A binder for this site has to satisfy several kinds of chemistry at once. The target, a bacterial nucleotidyltransferase domain-containing protein, presents helices that mix lysines and polar amides with leucines, and beside them a strand with exposed backbone. The binder is a nanobody, whose loops and framework must cover the greasy parts without leaving polar groups buried and unpaired. All the structures and binding effects described here come from computation, and none has been measured.

The target sequence: MIKQKYQKELNKLSKQIIENYKPEKIILFGSLANGKIGEDSDIDLLVVKNTKKDYWQRVKDISKAIGNISIDVPKDIINITPKELKHRLSIGDYFVKDIINHGKVIYEKH

The starting nanobody: EVQLVESGGGLVQAGGSLRLSCVASGIIDEDSLQAWYRQPPGNERDWVATIMGDGPYYADSVKGRFTVSRDNAKNTLYLQMNSLEPEDTATYYCWDFENNIWGQGTLVTVSS

Computed backbone of the complex, before any changes:
């Protein structure tokens, strides 16, 4: 089943990020969060981590955290710090606002 | 069509315990990603716990006090809430990823 395939892949991806990258929050957004899962769907995650590393370093750290596991569906991982998130919301970034308002938090550390 | 029904809420004194249930009316995959959320009065819905893959994961505010578990034979997700505090007052909701459905919620009120 397509939904069960995406659920399995989401579980694998989330576990690696939680255990190895150790973010403060993961928000599922997009079609998976809305239940409209098709063959062209992506796993869309917003990954929030409090760190002084810049964007590119965070991309590399997340890639290392995922490691060599095979994720058999497309994924789109957006990383952001709490400070960047607060700033984006303060200037009315619709993309970020949509994720916060319509996404599903699946993991949060205080 | 799968439906979720939460139950087990009520009025409890601080320090007390409650066990919430979320019963599914249909078959849900044993590995289904399911989560508990809560909505305090006048506030937005907050994440409480997720069960997915190998682990339950908890919000830090409830870690050590709340335990999520699942009984697949009964299609039921549980939230055991111990050492309750007034800040735990909220309507508690369960969510199922596979079917993208919410229950109607069960109100928990913790009095000081």
């Amino acid at each position: 089943m397509i939904k069960q395939k995406y659920q399995k892949e989401l579980n694998k991806l989330s576990k690696q990020i939680i255990e190895n990258y150790k973010p403060e929050k993961i928000i599922l957004f997009g079609s998976l969060a809305n239940g409209k899962i098709g063959e062209d769907s992506d796993i869309d995650l917003l990954v929030v981590k409090n760190t002084k590393k810049d964007y590119w370093q965070r991309v590399k750290d997340i890639s290392k955290a995922i490691g060599n596991i095979s994720i058999d569906v497309p994924k789109d991982i957006i990383n952001i710090t709490p400070k960047e998130l607060k700033h984006r919301l303060s200037i009315g970034d619709y993309f970020v606002k949509d994720i916060i308002n319509h996404g599903k938090v699946i993991y949060e550390k205080h | 069509e799968v439906q979720l029904v939460e139950s087990g809420g009520g009025l409890v004194q601080a320090g007390g315990s409650l066990r919430l249930s979320c019963v599914a009316s249909g078959i849900i995959d044993e590995d289904s990603l399911q989560a508990w959320y809560r909505q305090p009065p006048g506030n937005e819905r907050d994440w409480v716990a997720t069960i997915m893959g190998d682990g339950p994961y908890y919000a830090d505010s409830v870690k050590g006090r709340f335990t999520v578990s699942r009984d697949n034979a009964k299609n039921t997700l549980y939230l055991q809430m111990n050492s309750l505090e007034p800040e735990d007052t909220a309507t508690y909701y369960c969510w199922d990823f596979e079917n993208n459905i919410w229950g109607q919620g069960t109100l928990v009120t913790v009095s000081s």

Residues are numbered sequentially along each chain, with no antibody numbering scheme. At the start, CDR1 and CDR3 sit around the target's Gln7 and Leu10, CDR2 reaches toward its Lys15, and the framework lies along its strand from Lys104 onward. Each mutant is built on and compared with the reference, the best design so far, which is initially the starting nanobody.

## Threonine at 33

What does L33T do to CDR1? The binder's Leu33 rests against the target's Leu10, and its backbone hydrogen-bonds to the target's Gln7. The mutation is predicted to destabilize the complex severely, and no reliable binding pose emerges. Threonine is shorter, more polar and branched next to the backbone, so it may both lose hydrophobic contact and disturb the local conformation.

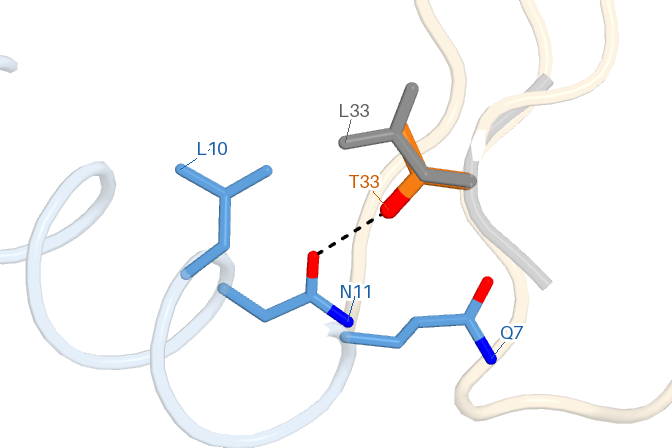
L33T near the target's Gln7, Leu10 and Asn11, with the old side chain in gray, the new one in orange and target residues in blue. The close-ups each come from a single predicted structure, whose polar contacts are dashed; the text follows the consensus of the predictions, so the two can differ.

## Isoleucine at 33

How does L33I, a swap between isomers, fare? It moves the branch point of the same binder leucine that meets the target's Leu10 and Gln7. This is expected to hurt, though less than threonine, and the pose is again uncertain. Both replacements branch at the beta carbon, which suggests that leucine's shape matters as well as its greasiness.

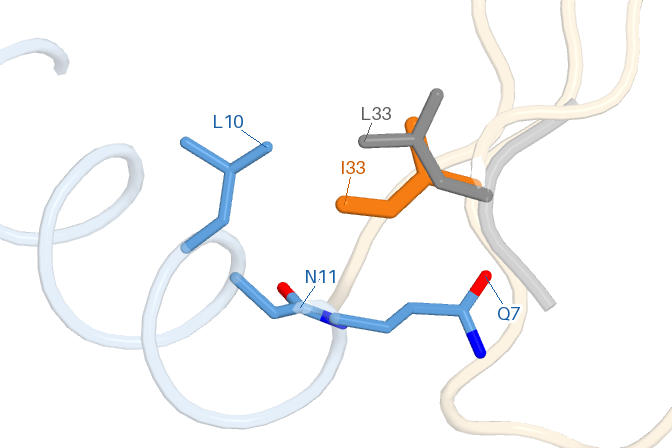
L33I with the target's Gln7, Leu10 and Asn11.

## Methionine at 29

What happens at the interface's edge with D29M? The binder's Asp29, in CDR1, only grazes the target's Gln4 and Gln7. The mutation is predicted to destabilize the complex greatly, leaving no dependable pose. Such light contacts do not explain the loss. The aspartate may shape its loop or complement the lysine-rich helix from a distance.

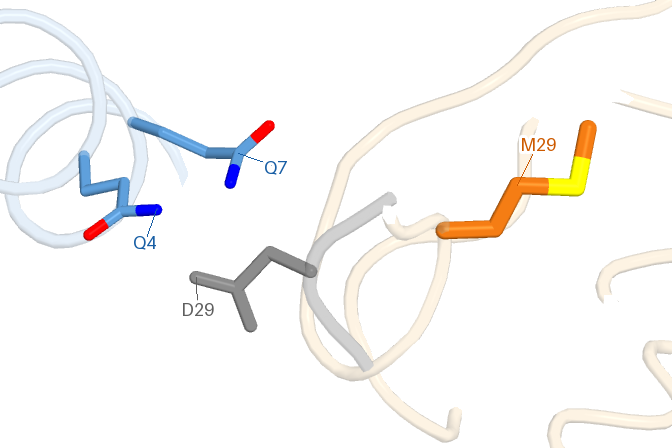
D29M, laid onto the reference pose, with the target's Gln4 and Gln7.

## Glutamine at 100

How does CDR3 respond to the longer amide of N100Q? The binder's Asn100 hydrogen-bonds to the backbone of the target's Asn34 and lies against Gly35. Predicted stability stays about the same, so the reference is kept. Gln100 bonds instead to the backbone of the target's Leu32 and touches Ile37. Elsewhere, the binder's Phe97 gains contact with the target's Tyr6, while its Leu33 leaves Leu10. The exchanges appear to cancel.

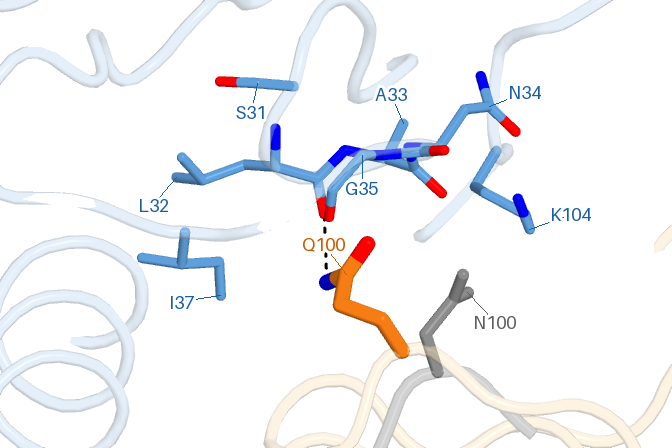
N100Q with the target's Leu32, Asn34, Gly35, Ile37 and their neighbors.

## Valine at 97

What follows when F97V replaces a ring with a small branch? The binder's Phe97, in CDR3, nestles among the target's Gln7, Leu10, Leu28, Leu32 and Ile37. The change is expected to hurt badly, and the nanobody has no convincing placement. Valine is probably too short to reach into this mostly hydrophobic pocket.

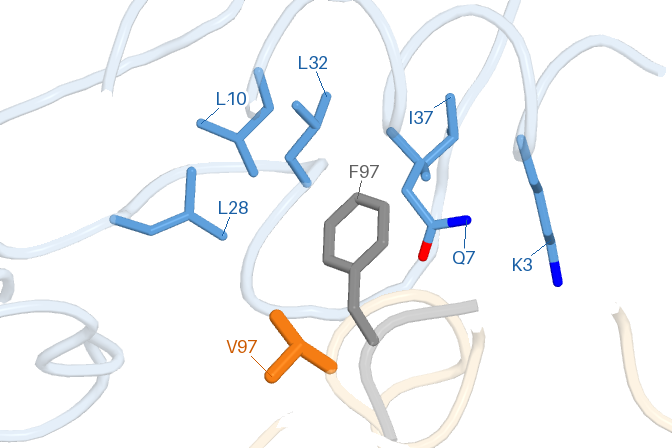
F97V, laid onto the reference pose, with target residues including Leu10, Leu28, Leu32 and Ile37.

## Isoleucine at 50

What is the effect of T50I beside the target's strand? The binder's Thr50, in CDR2, hydrogen-bonds to the backbone of the target's Ile106. The prediction is a strongly destabilized complex whose pose cannot be trusted. Isoleucine keeps the branching but puts hydrocarbon in place of the hydroxyl, likely crowding a backbone group it cannot bond to.

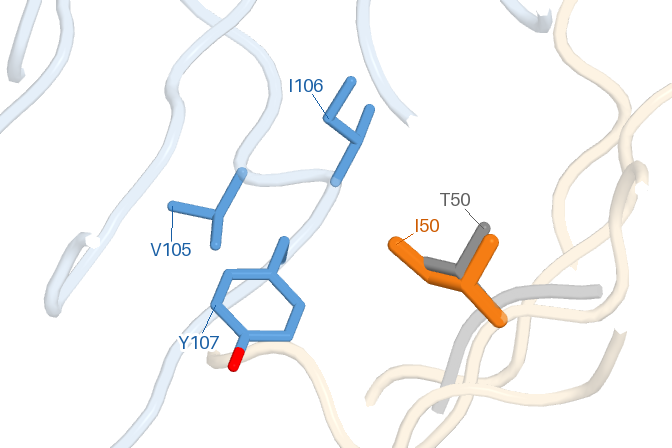
T50I, laid onto the reference pose, with the target's Val105, Ile106 and Tyr107.

## Leucine at 97

How does F97L compare? It again removes the binder's ring from the target's pocket of Leu10, Leu28, Leu32 and Ile37. This time the mutation is expected neither to help nor to hurt, and the reference stands. Leu97 retains contact with Leu28 alone. The binder's Asp31 and Ser32 make new contacts with the target's Lys8 and Gln7, while its Leu33 and Glu98 lose Leu10 and Gln4. Leucine reaches farther than valine, and an aromatic ring seems dispensable.

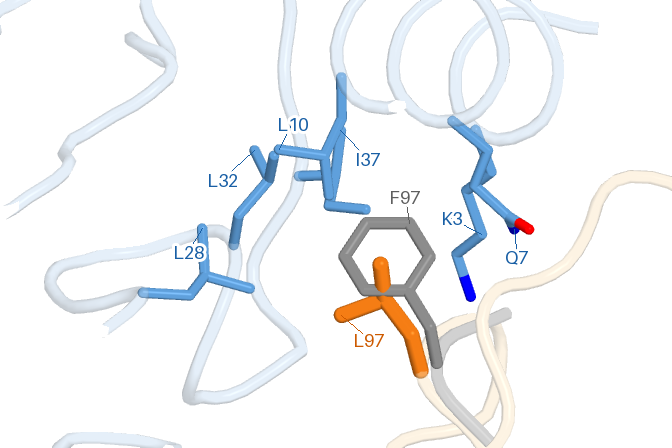
F97L with target residues including Gln7, Leu10, Leu28 and Leu32.

## Serine at 54

What comes of removing a charge with D54S? The binder's Asp54, in CDR2, forms a salt bridge with the target's Lys15. The predicted effect is negligible, and the mutation is not kept. Ser54 simply leans on Lys15. The binder's Asn100 gains a hydrogen bond to the target's Lys104, and its Ser32 loses its bond to Gln7. The salt bridge may be worth little, as is common where water competes for both charges.

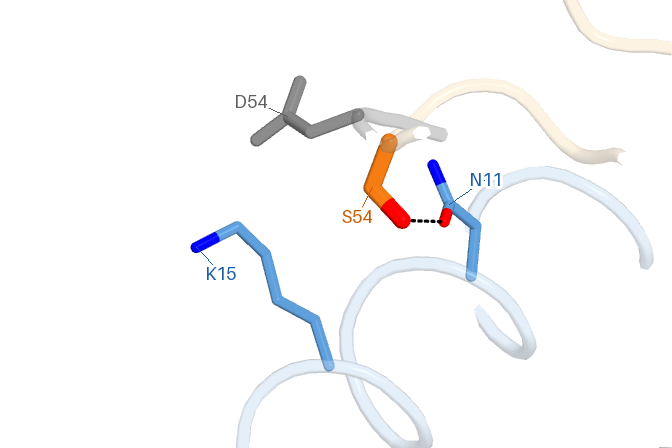
D54S with the target's Asn11 and Lys15.

## Tryptophan at 97

What does the larger ring of F97W do? The binder's Phe97 is already surrounded by the target's Gln7, Leu10, Leu28, Leu32 and Ile37. Tryptophan is predicted to destabilize the complex, and the binding mode becomes unclear. The indole is plausibly too bulky, suggesting an upper size limit for this pocket.

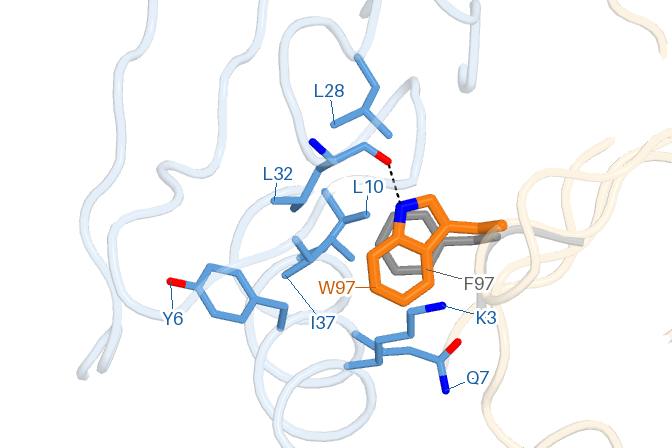
F97W with target residues including Tyr6, Leu10, Leu28, Leu32 and Ile37.

## Glutamate at 54

Does the length of the acid matter in D54E? The mutation adds a methylene to the binder aspartate that pairs with the target's Lys15. It is predicted to stabilize the complex, and this mutant becomes the reference.

Glu54 hardly meets Lys15, so a better salt bridge is an unlikely cause. Instead, the binder's Met52 now lies against Lys15 and hydrogen-bonds to it through its own backbone. The binder's Asp31 also reaches the target's Lys8, though its Ser32 lets go of Gln7. The benefit may come from CDR2 settling differently on the helix.

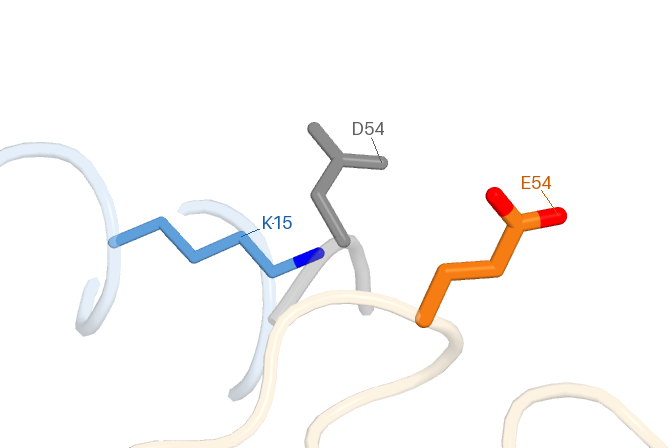
D54E with the target's Lys15.

## Isoleucine at 52

With Glu54 in place, how does M52I fare? The binder's Met52 spreads across the target's Asn11, Ser14, Lys15, Ile18 and Ile106, with its backbone bonded to Lys15. The mutation is expected to hurt a great deal, and no credible pose is found. In this reference, a short, branched side chain may be unable to follow the surface that flexible methionine covers.

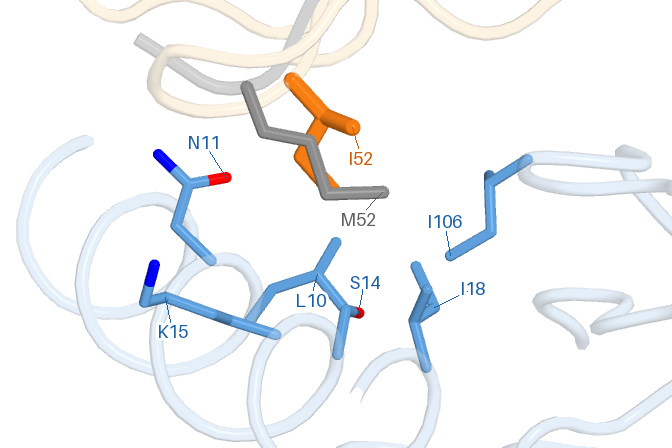
M52I with target residues including Asn11, Ser14, Lys15, Ile18 and Ile106.

## Glutamine at 98

What changes when E98Q turns an acid into an amide? The binder's Glu98, in CDR3, touches and hydrogen-bonds to the target's Gln4. The mutation is predicted to destabilize the complex and is dropped. Gln98 rests against the target's Lys3 with no hydrogen bond. The binder's Asp31 and Ser32 gain bonds to Gln7, although Asp31 leaves Lys8. Those gains apparently fail to cover the lost hold on Gln4.

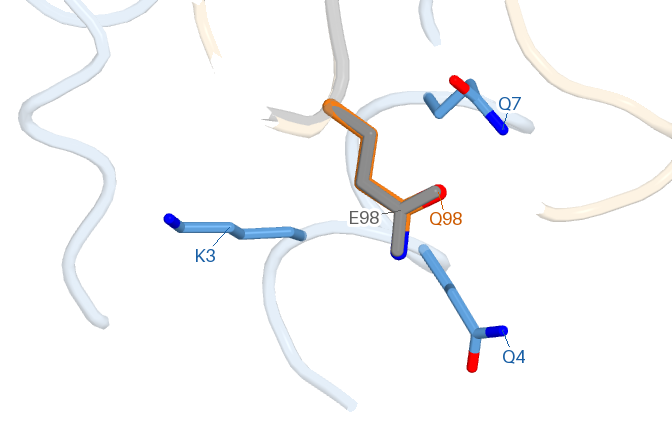
E98Q with the target's Lys3, Gln4 and Gln7.

## Tyrosine at 52

How does an aromatic ring behave in M52Y? It replaces the binder methionine that stretches from the target's Asn11 and Lys15 to Ile106. A large destabilization is predicted, with no well-defined pose. A broad, rigid ring probably cannot fit where the slender chain lies.

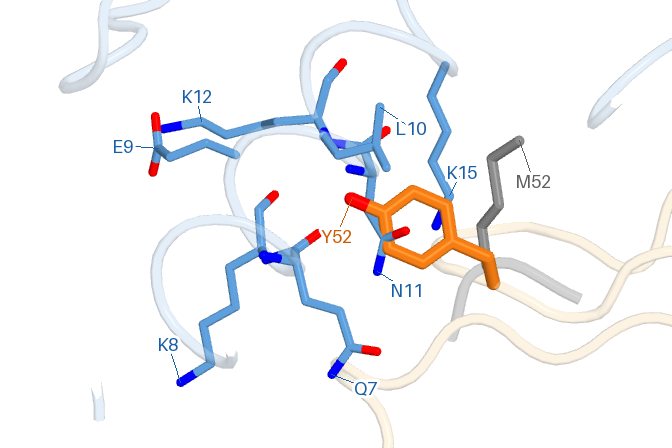
M52Y, laid onto the reference pose, with target residues including Leu10, Asn11 and Lys15.

## Arginine at 100

What does a positive charge bring in N100R? The binder's Asn100 sits against the target's Asn34 and Gly35 and bonds to the Asn34 backbone. Arginine is expected to hurt severely, leaving the nanobody's position unresolved. Since glutamine is tolerated, the likely trouble is still greater length, or repulsion from nearby target lysines such as Lys36.

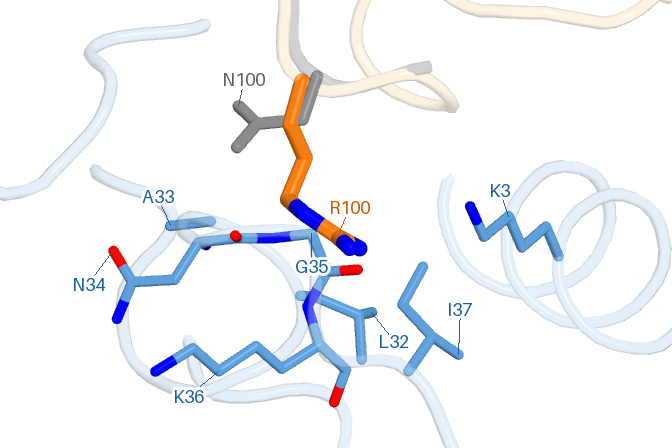
N100R, laid onto the reference pose, with target residues including Asn34, Gly35 and Lys36.

## Glutamine at 97

What does the pocket make of a polar side chain in F97Q? The binder's Phe97 contacts the target's Gln7 and the hydrocarbon of Leu10, Leu28, Leu32 and Ile37. The mutation is predicted to stabilize the complex and joins D54E in the reference.

Gln97 keeps contact with Leu10 and hydrogen-bonds to the backbone of Leu32, which phenylalanine's ring cannot do. Glutamine probably combines sufficient reach with a way to satisfy that polar group. Other binder residues shift too. Leu33 gives up its bond to the target's Gln7 and touches Ile106, Asn100 bonds to Lys104, and Glu98 moves from Gln4 to Gln7.

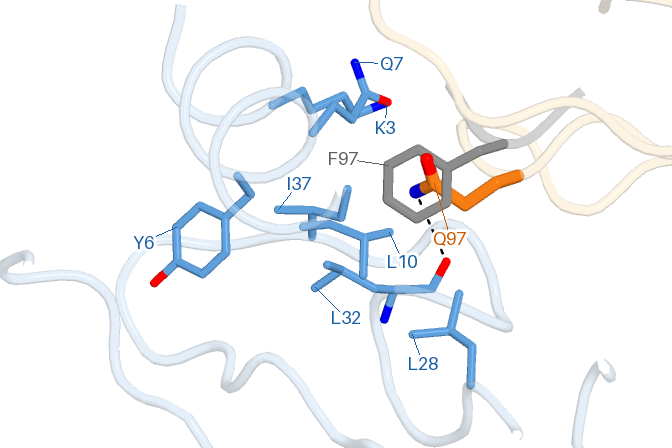
F97Q with target residues including Gln7, Leu10, Leu28 and Leu32.

## Glutamine at 98, beside Gln97

How does E98Q fare with its new neighbor? The binder's Glu98 now lies against the target's Gln7 and has no bond to Gln4. Here the mutation is expected to help, and it is carried forward.

Gln98 touches the target's Lys3 and Gln7 and hydrogen-bonds to Gln7. The binder's Asp31 and Trp47 gain bonds to Gln7 and the Ile106 backbone, respectively, while contacts with the target's Gln4, Lys8 and Ile18 fall away. Only position 97 distinguishes this background from the one where E98Q is predicted to hurt. With the Gln4 bond already gone, the amide seems to have less to lose and a new partner within reach.

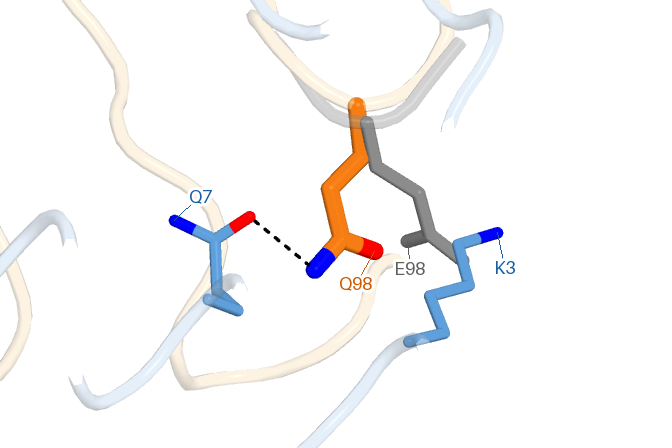
E98Q with the target's Lys3 and Gln7.

## Methionine at 34

What effect does Q34M have from outside the interface? The binder's Gln34, in CDR1, makes no lasting contact with the target. The mutation is predicted to destabilize the complex, so it is left out. Met34 has no steady partner either. The binder's Trp47 and Gln98 lose their bonds to the target's Ile106 and Gln7, despite new contacts with Gln4 and Leu10 elsewhere. The effect looks indirect, perhaps through the way position 34 supports neighboring side chains.

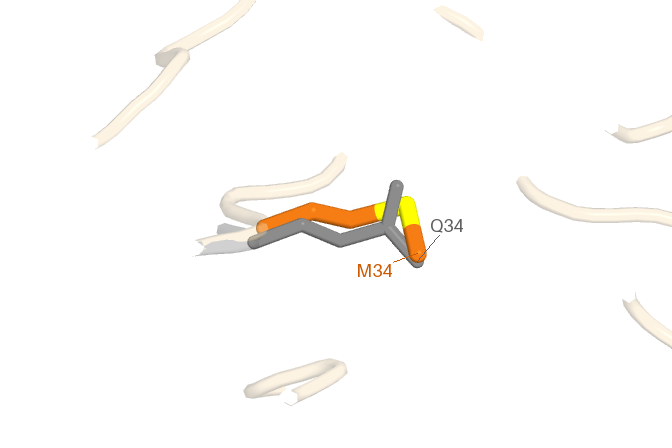
M34 replacing Gln34 in the Q34M mutant, with no target residue close enough to be drawn.

## Isoleucine at 52, with the altered CDR3

What does M52I do now that positions 97 and 98 are glutamines? The binder's Met52 here touches just the target's Asn11 and Ser14. Predicted stability is essentially unchanged, and methionine stays. Ile52 contacts Asn11 and Lys15, with its backbone bonded to Lys15. Methionine covers less of the target in this reference, which may be why the once costly swap is tolerated.

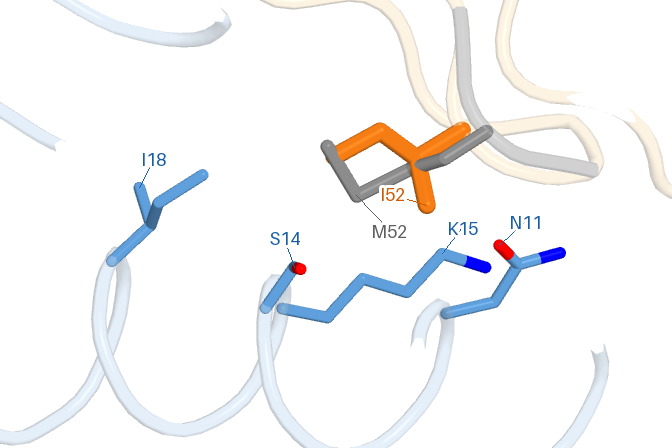
M52I with the target's Asn11, Ser14, Lys15 and Ile18.

## Aspartate at 53

What does adding a side chain with G53D do? The binder's Gly53, in CDR2, only brushes the target's Asn11. The mutation is expected to make little difference, and the reference is retained. Asp53 is similarly remote from Asn11, although the binder's Glu54 and Asn100 pick up contacts with the target's Lys15 and Ala33. There seems to be room for the acid but no close partner.

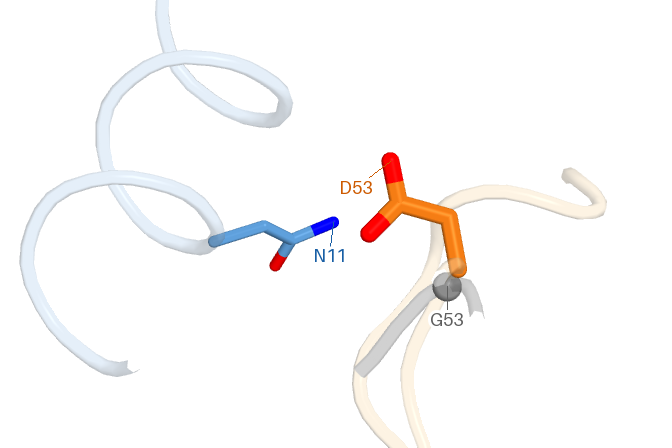
G53D with the target's Asn11.

## The resulting design

The best design carries D54E, F97Q and E98Q. It is predicted to form a far more stable complex than the starting nanobody, with a confidently modelled interface.

Its sequence: EVQLVESGGGLVQAGGSLRLSCVASGIIDEDSLQAWYRQPPGNERDWVATIMGEGPYYADSVKGRFTVSRDNAKNTLYLQMNSLEPEDTATYYCWDQQNNIWGQGTLVTVSS

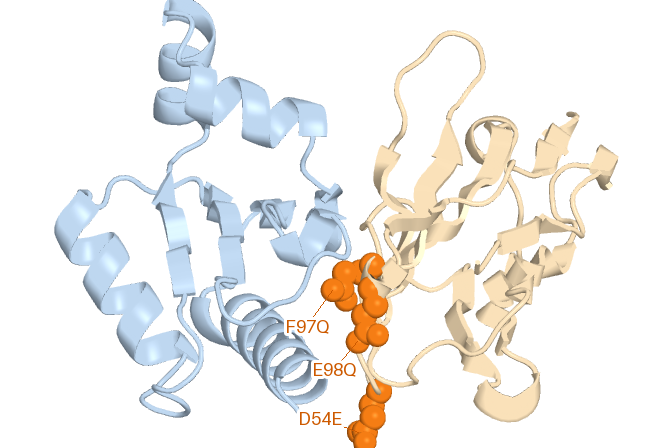
The whole final complex, with the target in pale blue, the binder in pale orange and the side chains changed from the start as orange spheres.

## What this target wants

Along the target's strand and tail, the predictions favor aromatic packing combined with hydrogen bonds to backbone. The binder's Tyr37 bonds to Val105, Thr50 and Trp47 to Ile106, and Asp60 to His110. Trp47 also covers the strand, Trp95 and Trp102 flank the target's Lys104, and Tyr57 spans its Ile18 and Tyr107. Of these binder residues only Thr50 is tested, and its hydroxyl looks worth keeping.

Around the target's Gln7 and the loop from Leu32 to Asn34, the predictions favor neutral amides on the binder. Glutamine does best at 97, where valine seems too short and tryptophan too large. Glutamine is preferred at 98 only with Gln97 beside it. Position 100 accepts asparagine or glutamine, but arginine is best avoided.

In CDR2, glutamate is favored at 54 even without a salt bridge. Flexible methionine is the safest choice at 52, where tyrosine is disfavored and isoleucine depends on the background. In CDR1, the predictions favor leucine over beta-branched residues at 33. They also argue against replacing Asp29 or Gln34 with methionine, however little those residues touch the target.